# Nanobody side chains at the surface of a VapC45 PIN-like domain

A histidine, able both to share hydrogen bonds and to offer a flat ring to its neighbours, sits on a helix of the target, a VapC45 PIN-like domain-containing protein from Dyadobacter. The site around it takes in helices, a strand and loops.

Target sequence: MNRIYIDENISPHLASGLHILERPNGDAFEVLSIESVFGRGALDEDWLPKIGKEKGVVITQDLNIHRTRRQRELFEEHHVGVFFLSPPSKTGYQYWEMVEQIIKRWREIKKLSKGNRPFAYRCTSRSTDFERL

Starting nanobody: QVQLQESGGGLVQAGGSLRLSCAASGTTFSDNPTGWYRQAPGKERELVASIIYFDRTNYADSVKGRFTISRDNAKNTVYLQMNSLKPEDTAVYYCAVLAPESPGSGKYAYYWGQGTQVTVSS

The two are predicted to dock like this:
Amino acid sequence: MNRIYIDENISPHLASGLHILERPNGDAFEVLSIESVFGRGALDEDWLPKIGKEKGVVITQDLNIHRTRRQRELFEEHHVGVFFLSPPSKTGYQYWEMVEQIIKRWREIKKLSKGNRPFAYRCTSRSTDFERL
Amino acid sequence: QVQLQESGGGLVQAGGSLRLSCAASGTTFSDNPTGWYRQAPGKERELVASIIYFDRTNYADSVKGRFTISRDNAKNTVYLQMNSLKPEDTAVYYCAVLAPESPGSGKYAYYWGQGTQVTVSS
Repeated sequence: MNRIYIDENISPHLASGLHILERPNGDAFEVLSIESVFGRGALDEDWLPKIGKEKGVVITQDLNIHRTRRQRELFEEHHVGVFFLSPPSKTGYQYWEMVEQIIKRWREIKKLSKGNRPFAYRCTSRSTDFERL
Repeated sequence: QVQLQESGGGLVQAGGSLRLSCAASGTTFSDNPTGWYRQAPGKERELVASIIYFDRTNYADSVKGRFTISRDNAKNTVYLQMNSLKPEDTAVYYCAVLAPESPGSGKYAYYWGQGTQVTVSS
């Protein structure tokens, strides 16, 4: 089972929608929300070890340079794969902009998510493809 | 306006059972991530159980096998069945839902009930 987790800075409804869209494919992808599984406000240090044990993948926004740097360190330590979506402003993507970004990149996310852990990829709103960090 | 009302709390002996209910108005549980949280004195509020689309459920490790979250969409009500209660389950229990602030806005907020006290005596 390939588990992709949507980080707290992205709506849990998007995780629900992606999971529903994946069900007819039968390709063993499951989409979850960090917030729904671990609770609102759960610390990265608490849930990353659990996700790392299952070789999970996280999709998150790149909104705060200090959090992003800390996350990269923790992801590497716990062998987690991560996709950073870098919005054009620090206020982040609006709800439907985030939907558009993830949907248009979903095939690439699934392909790259099968790679060896750890990994980190990044894209901006103007990127064609994810770039490995 | 979204309003949540918990009920079913009380005093129970260790090993006993309680069933909490949370009724919603102004939103629906079936469309939105919903959960039960608890807060013991002097502690942070913590997730106990959540239920999302297609009745997918998640539980805190401390309650797995003892607590069951469920939803009755016809009554717009979410439940927490608590079995084999322990003194460490003593807390105020809150239901919560992530729901739109207004239709089509793209903005979502957590809405919380006022809480119901659960006290487990040894």

Numbering is sequential along each chain, with no antibody scheme applied. The histidine is target H13, initially met by nanobody N32, P33 and Y108. Every replacement is in the nanobody, and each mutant is compared with the incumbent, the best design so far. All structures and outcomes are computed predictions, not laboratory measurements.

## 1. Y108A

If Y108A is introduced, the predicted verdict for binding is impairment. This CDR3 tyrosine lies against target H13 and Y95, and with alanine the complex cannot be modelled reliably. A methyl group probably cannot replace the ring's contact surface.

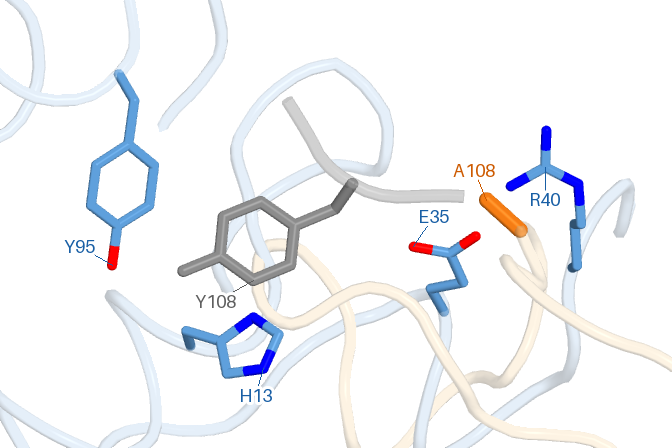
Y108A superposed on the earlier pose near target H13, E35, R40 and Y95, with the old side chain gray, the new one orange and target residues blue. Only one of the repeated predictions is pictured each time, with dashes for its possible hydrogen bonds; only those that persist from model to model count as bonds in the text.

## 2. N58Y/Y110Q

It seems that N58Y/Y110Q is highly unfavorable to predicted binding. In the incumbent, CDR2 N58 touches target V37, and CDR3 Y110 rests against target E35 and R40. The mutant has no dependable placement, and either replacement could be responsible.

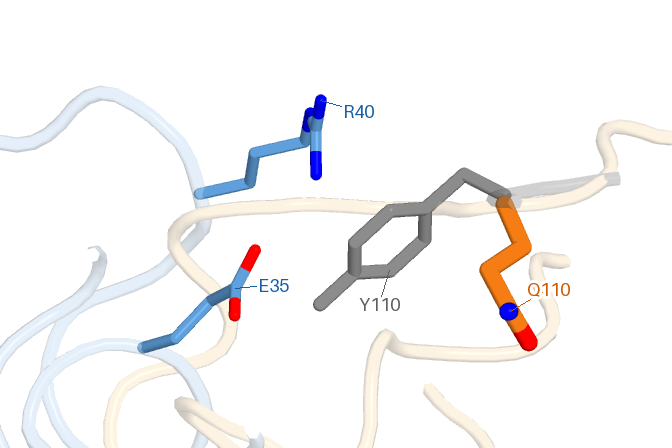
Y110Q superposed on the earlier pose, with target E35 and R40.

## 3. R56T/G106L

When introduced into this binder, R56T/G106L impairs modelled binding. CDR2 R56 forms a salt bridge with target E30 and hydrogen bonds to H19 and the V31 backbone, while CDR3 G106 only grazes target Y95. The mutant's position is uncertain; lost reach at 56, added bulk at 106, or both may be to blame.

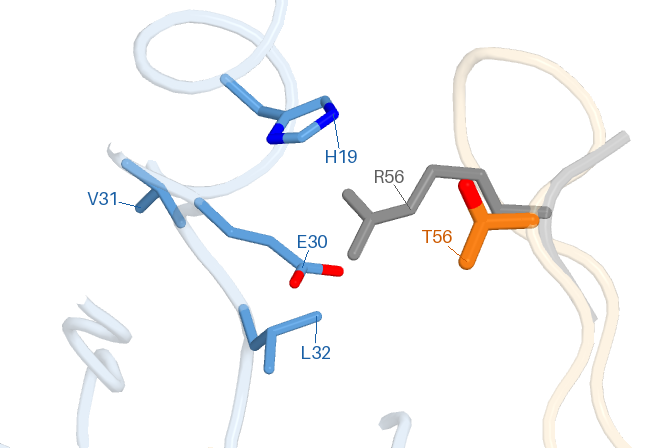
R56T superposed on the earlier pose, with target H19, E30, V31 and L32.

## 4. N58F

The N58F mutant's engagement with the target is predicted to intensify greatly. Asparagine touches only target V37, whereas phenylalanine spans L32, S36 and V37. Covering this largely nonpolar patch apparently outweighs the loss of the bond between nanobody R56 and the target V31 backbone. N58F is carried forward.

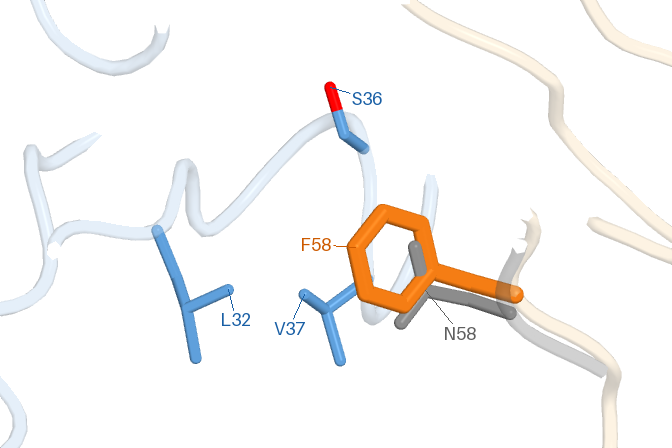
N58F with target L32, S36 and V37.

## 5. F58Y/K107R

With F58Y/K107R, the computed verdict is severe impairment. F58 covers the target's L32–S36–V37 patch, CDR3 K107 has no lasting target contact, and the mutant yields no trustworthy complex. Both mutants with tyrosine at 58 fare badly, suggesting an unwelcome hydroxyl, but each carries a second replacement.

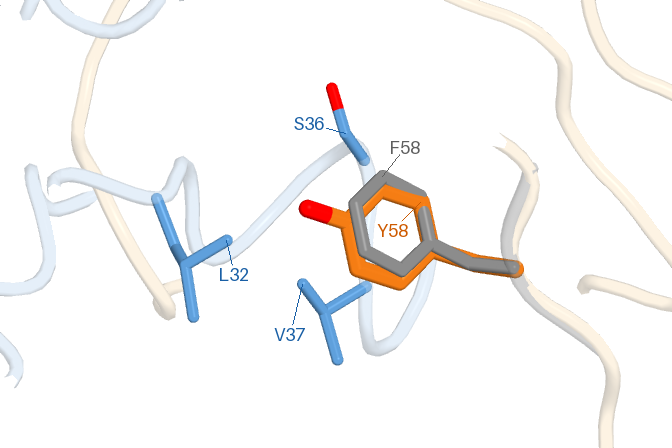
F58Y superposed on the earlier pose, with target L32, S36 and V37.

## 6. Y53Q

Placed in the incumbent, Y53Q appears favorable to predicted binding. By now this CDR2 tyrosine leans only on target S16. Glutamine keeps that contact and adds a hydrogen bond, and nanobody R56 regains its bond to the target V31 backbone. A flexible amide seems the better partner for the serine, and Y53Q is retained.

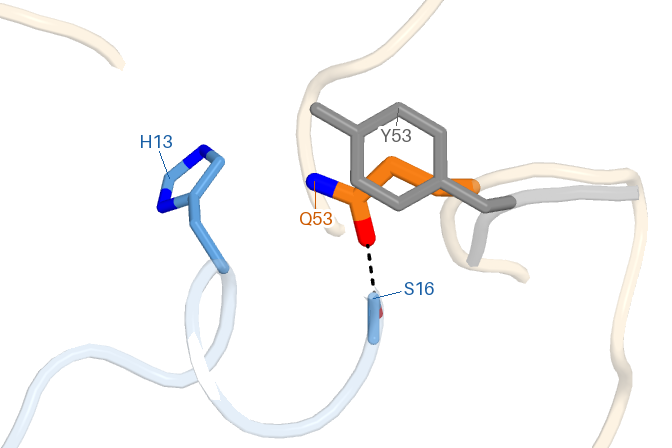
Y53Q with target H13 and S16.

## 7. R56Y

R56Y sharply impairs modelled binding. Tyrosine still meets target H19 and finds a hydrogen bond to R23, but gives up the links to E30 and the V31 backbone. Arginine's grip on that strand is evidently worth more, even though nanobody N32 and Y108 gain contacts with target H13 and Y95, respectively.

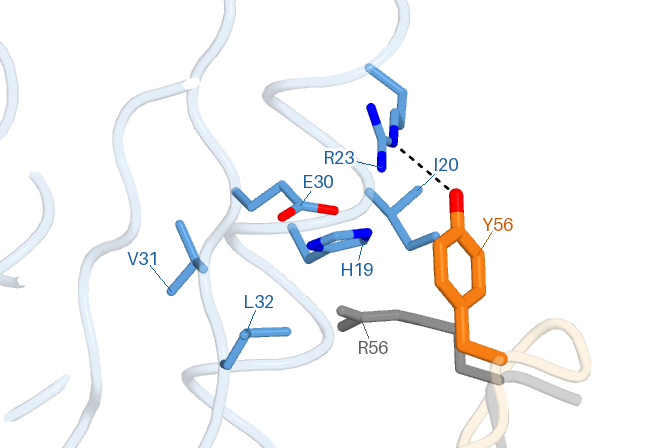
R56Y with target H19, I20, R23, E30, V31 and L32.

## 8. S50V

The S50V mutant's predicted engagement fades steeply. CDR2 S50 hydrogen-bonds to the backbone of target S36, and with valine no reliable complex emerges. A branched hydrocarbon cannot supply that bond and may leave a backbone group without a partner.

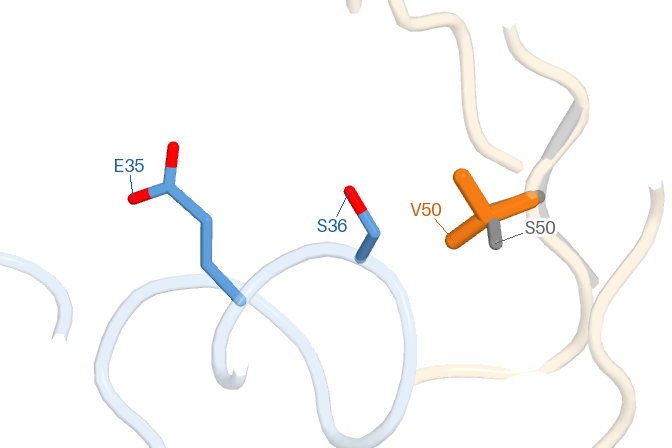
S50V superposed on the earlier pose, with target E35 and S36.

## 9. L98N/Y108F

If L98N/Y108F is introduced, the expected verdict for binding is improvement. CDR3 L98 touches only target P12. Asparagine keeps that contact, bonds to target E35 and meets H13, to which its backbone also bonds. F108 reaches target H13 and Y95, where the incumbent's tyrosine holds only H13, and nanobody N32 gains a bond to H13. This richer network plausibly explains the gain, but the credit cannot be divided. Both replacements are kept.

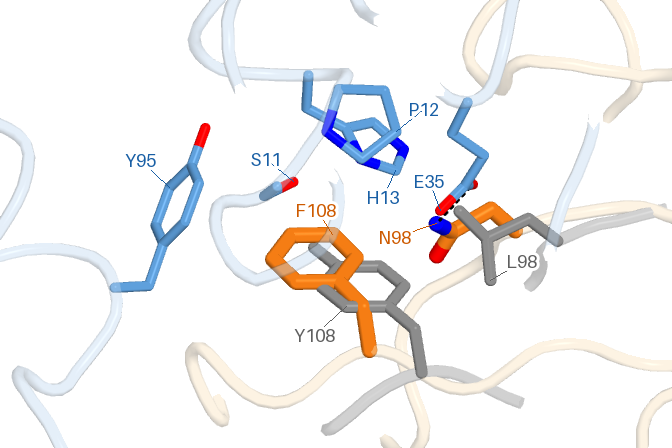
L98N/Y108F with target S11, P12, H13, E35 and Y95.

## 10. R56N

It seems that R56N is unfavorable to computed binding. Asparagine only brushes target H19 and loses the links to E30 and V31. Though polar, it is uncharged and probably too short to reach the strand.

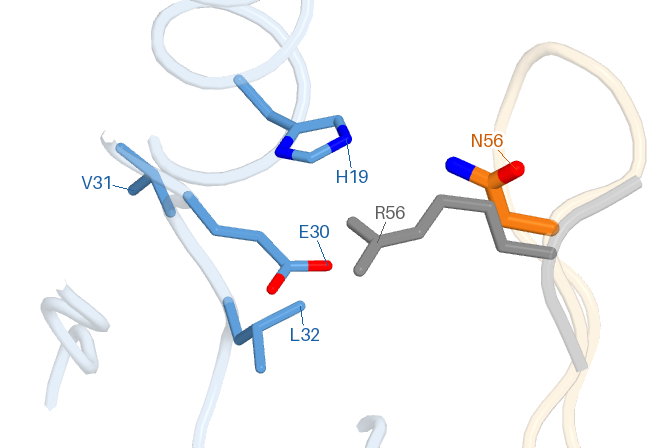
R56N with target H19, E30, V31 and L32.

## 11. F58N

Introduced into this binder, the reversion F58N impairs predicted binding. Asparagine touches target V37 and bonds to its backbone, but leaves L32 and S36. The hydrogen bond apparently does not repay the lost nonpolar coverage.

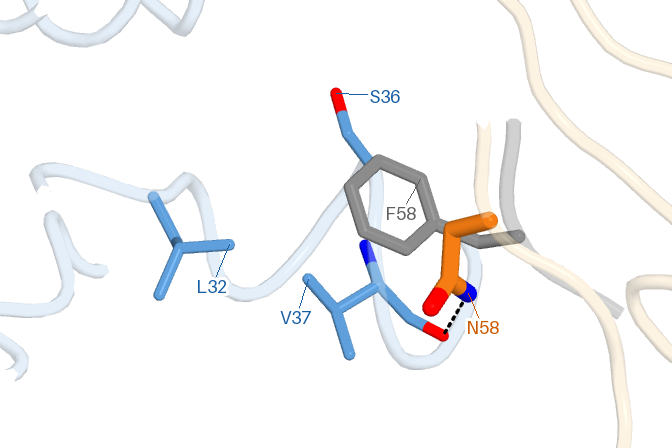
F58N with target L32, S36 and V37.

## 12. I52W

The I52W mutant's modelled engagement likely fades. CDR2 I52 skims target S16 and S36, whereas tryptophan contacts A15, L32, S33 and S36 and bonds to the last. Nanobody R56 also gains a bond to target H19. These additions do not explain the decline, although nanobody F58 loses touch with target S36, hinting that the rings compete for space.

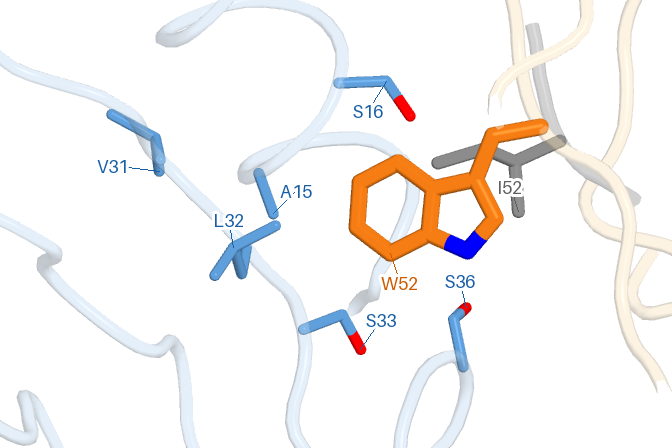
I52W with target A15, S16, V31, L32, S33 and S36.

## 13. S50H/F54L

With S50H/F54L, the predicted verdict is improvement. Histidine preserves serine's bond to the target S36 backbone and also presses against that residue, as nanobody I52 now does. In CDR2, L54 reaches target I20 and R23, where phenylalanine meets only I20. A closer fit may offset two losses: nanobody R56's salt bridge with target E30, and nanobody N98's contact with target P12. Neither replacement is tested alone, and both join the incumbent.

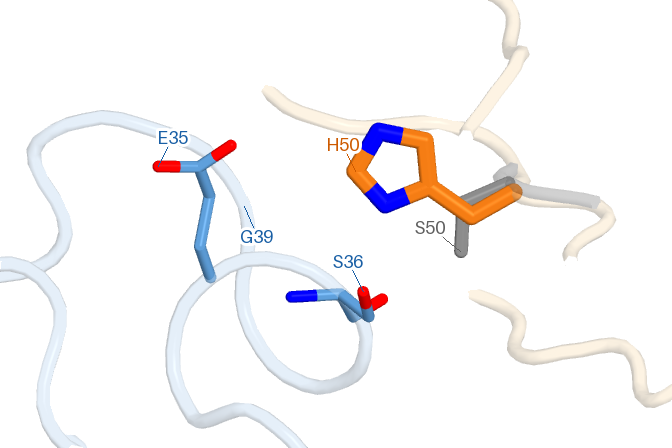
S50H with target E35, S36 and G39.

## 14. G106V

G106V appears highly unfavorable to computed binding. Glycine makes only glancing contact with target Y95, and the valine mutant cannot be placed with confidence. CDR3 may need a backbone shape that glycine adopts easily and a β-branched residue resists.

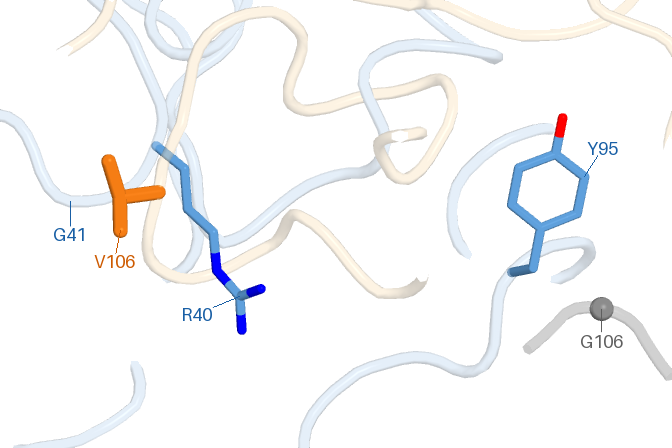
G106V superposed on the earlier pose, with target R40, G41 and Y95.

## 15. F58T

F58T greatly impairs predicted binding. Threonine touches target V37 and bonds to the S36 backbone, but misses L32, and nanobody I52 loses its hold on target S36. Again, a small polar residue seems a poor substitute for the ring.

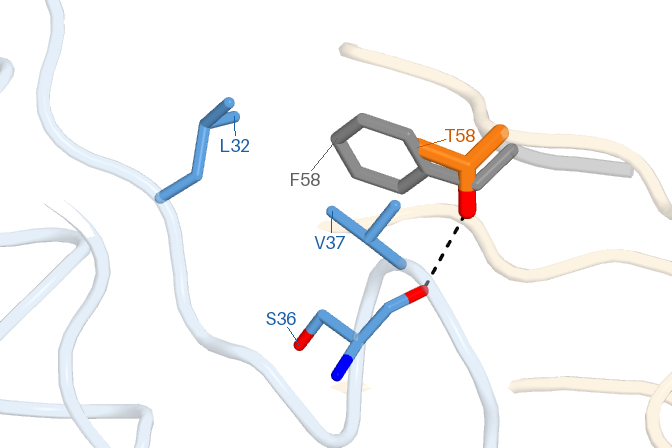
F58T with target L32, S36 and V37.

## 16. R56S/Y110E

The R56S/Y110E mutant's engagement is expected to fade markedly. In the incumbent, R56 contacts target H19 and the V31 backbone, while Y110 lies against target E35 and R40 and bonds to E35. No dependable complex is found for the mutant. Serine lacks reach and glutamate may repel target E35, but the effects cannot be separated.

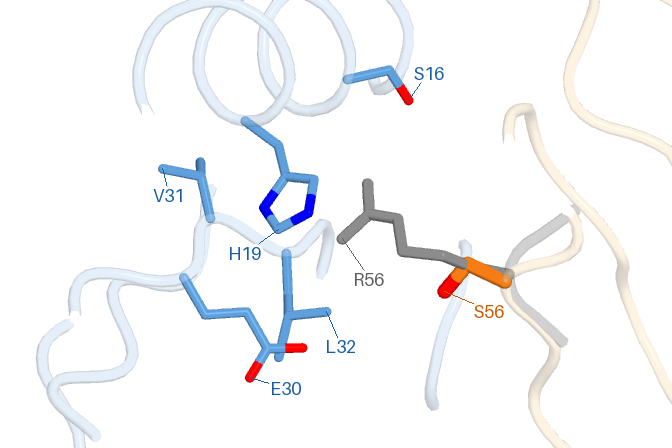
R56S superposed on the earlier pose, with target S16, H19, E30, V31 and L32.

## 17. G106Y

If G106Y is introduced, the modelled verdict is impairment. Where glycine hardly meets target Y95, tyrosine lies against Y95 and W96 and bonds to W96. Nanobody N98, however, loses its bond to target E35. As with valine, replacing glycine may disturb CDR3.

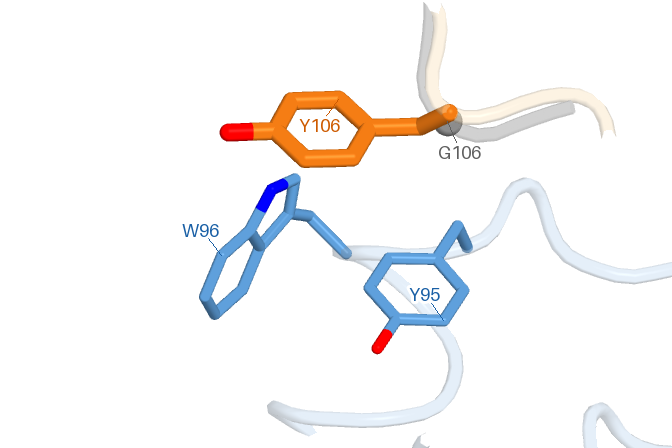
G106Y with target Y95 and W96.

## What the target wants from a binder

The best design is mutant 13, which carries S50H/Y53Q/F54L/N58F/L98N/Y108F. Its interface is modelled with confidence, and it is predicted to bind far better than the starting nanobody.

Final nanobody: QVQLQESGGGLVQAGGSLRLSCAASGTTFSDNPTGWYRQAPGKERELVAHIIQLDRTFYADSVKGRFTISRDNAKNTVYLQMNSLKPEDTAVYYCAVNAPESPGSGKFAYYWGQGTQVTVSS

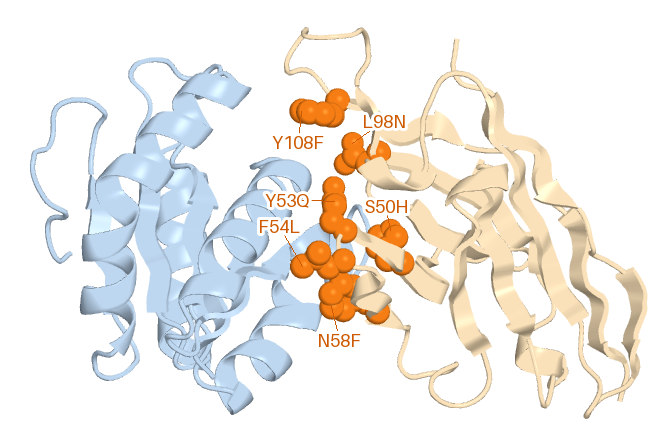
The final complex, with the target pale blue, the nanobody pale orange and side chains that differ from the start as orange spheres.

In CDR2, the predictions favor phenylalanine at 58 over target L32, S36 and V37, glutamine at 53 beside target S16, and arginine at 56 reaching target H19 and the V31 backbone, with or without the E30 salt bridge. They also favor a residue at 50 that can bond to the target S36 backbone, best served by histidine paired with leucine at 54.

In CDR3, they favor N98 together with an aromatic ring at 108, around target H13, E35 and Y95, and glycine at 106. Y110 is best left against target E35 and R40, though it is never varied alone. Nanobody N32 and P33 also hold target H13, and framework Y37, L47 and D61 meet target F38–R40 and K50, but these positions are untested.

The predictions disfavor small polar residues at 58, shorter or aromatic residues at 56, valine at 50 and alanine at 108. They also argue against bulk at 52 or 106, even when it adds contacts.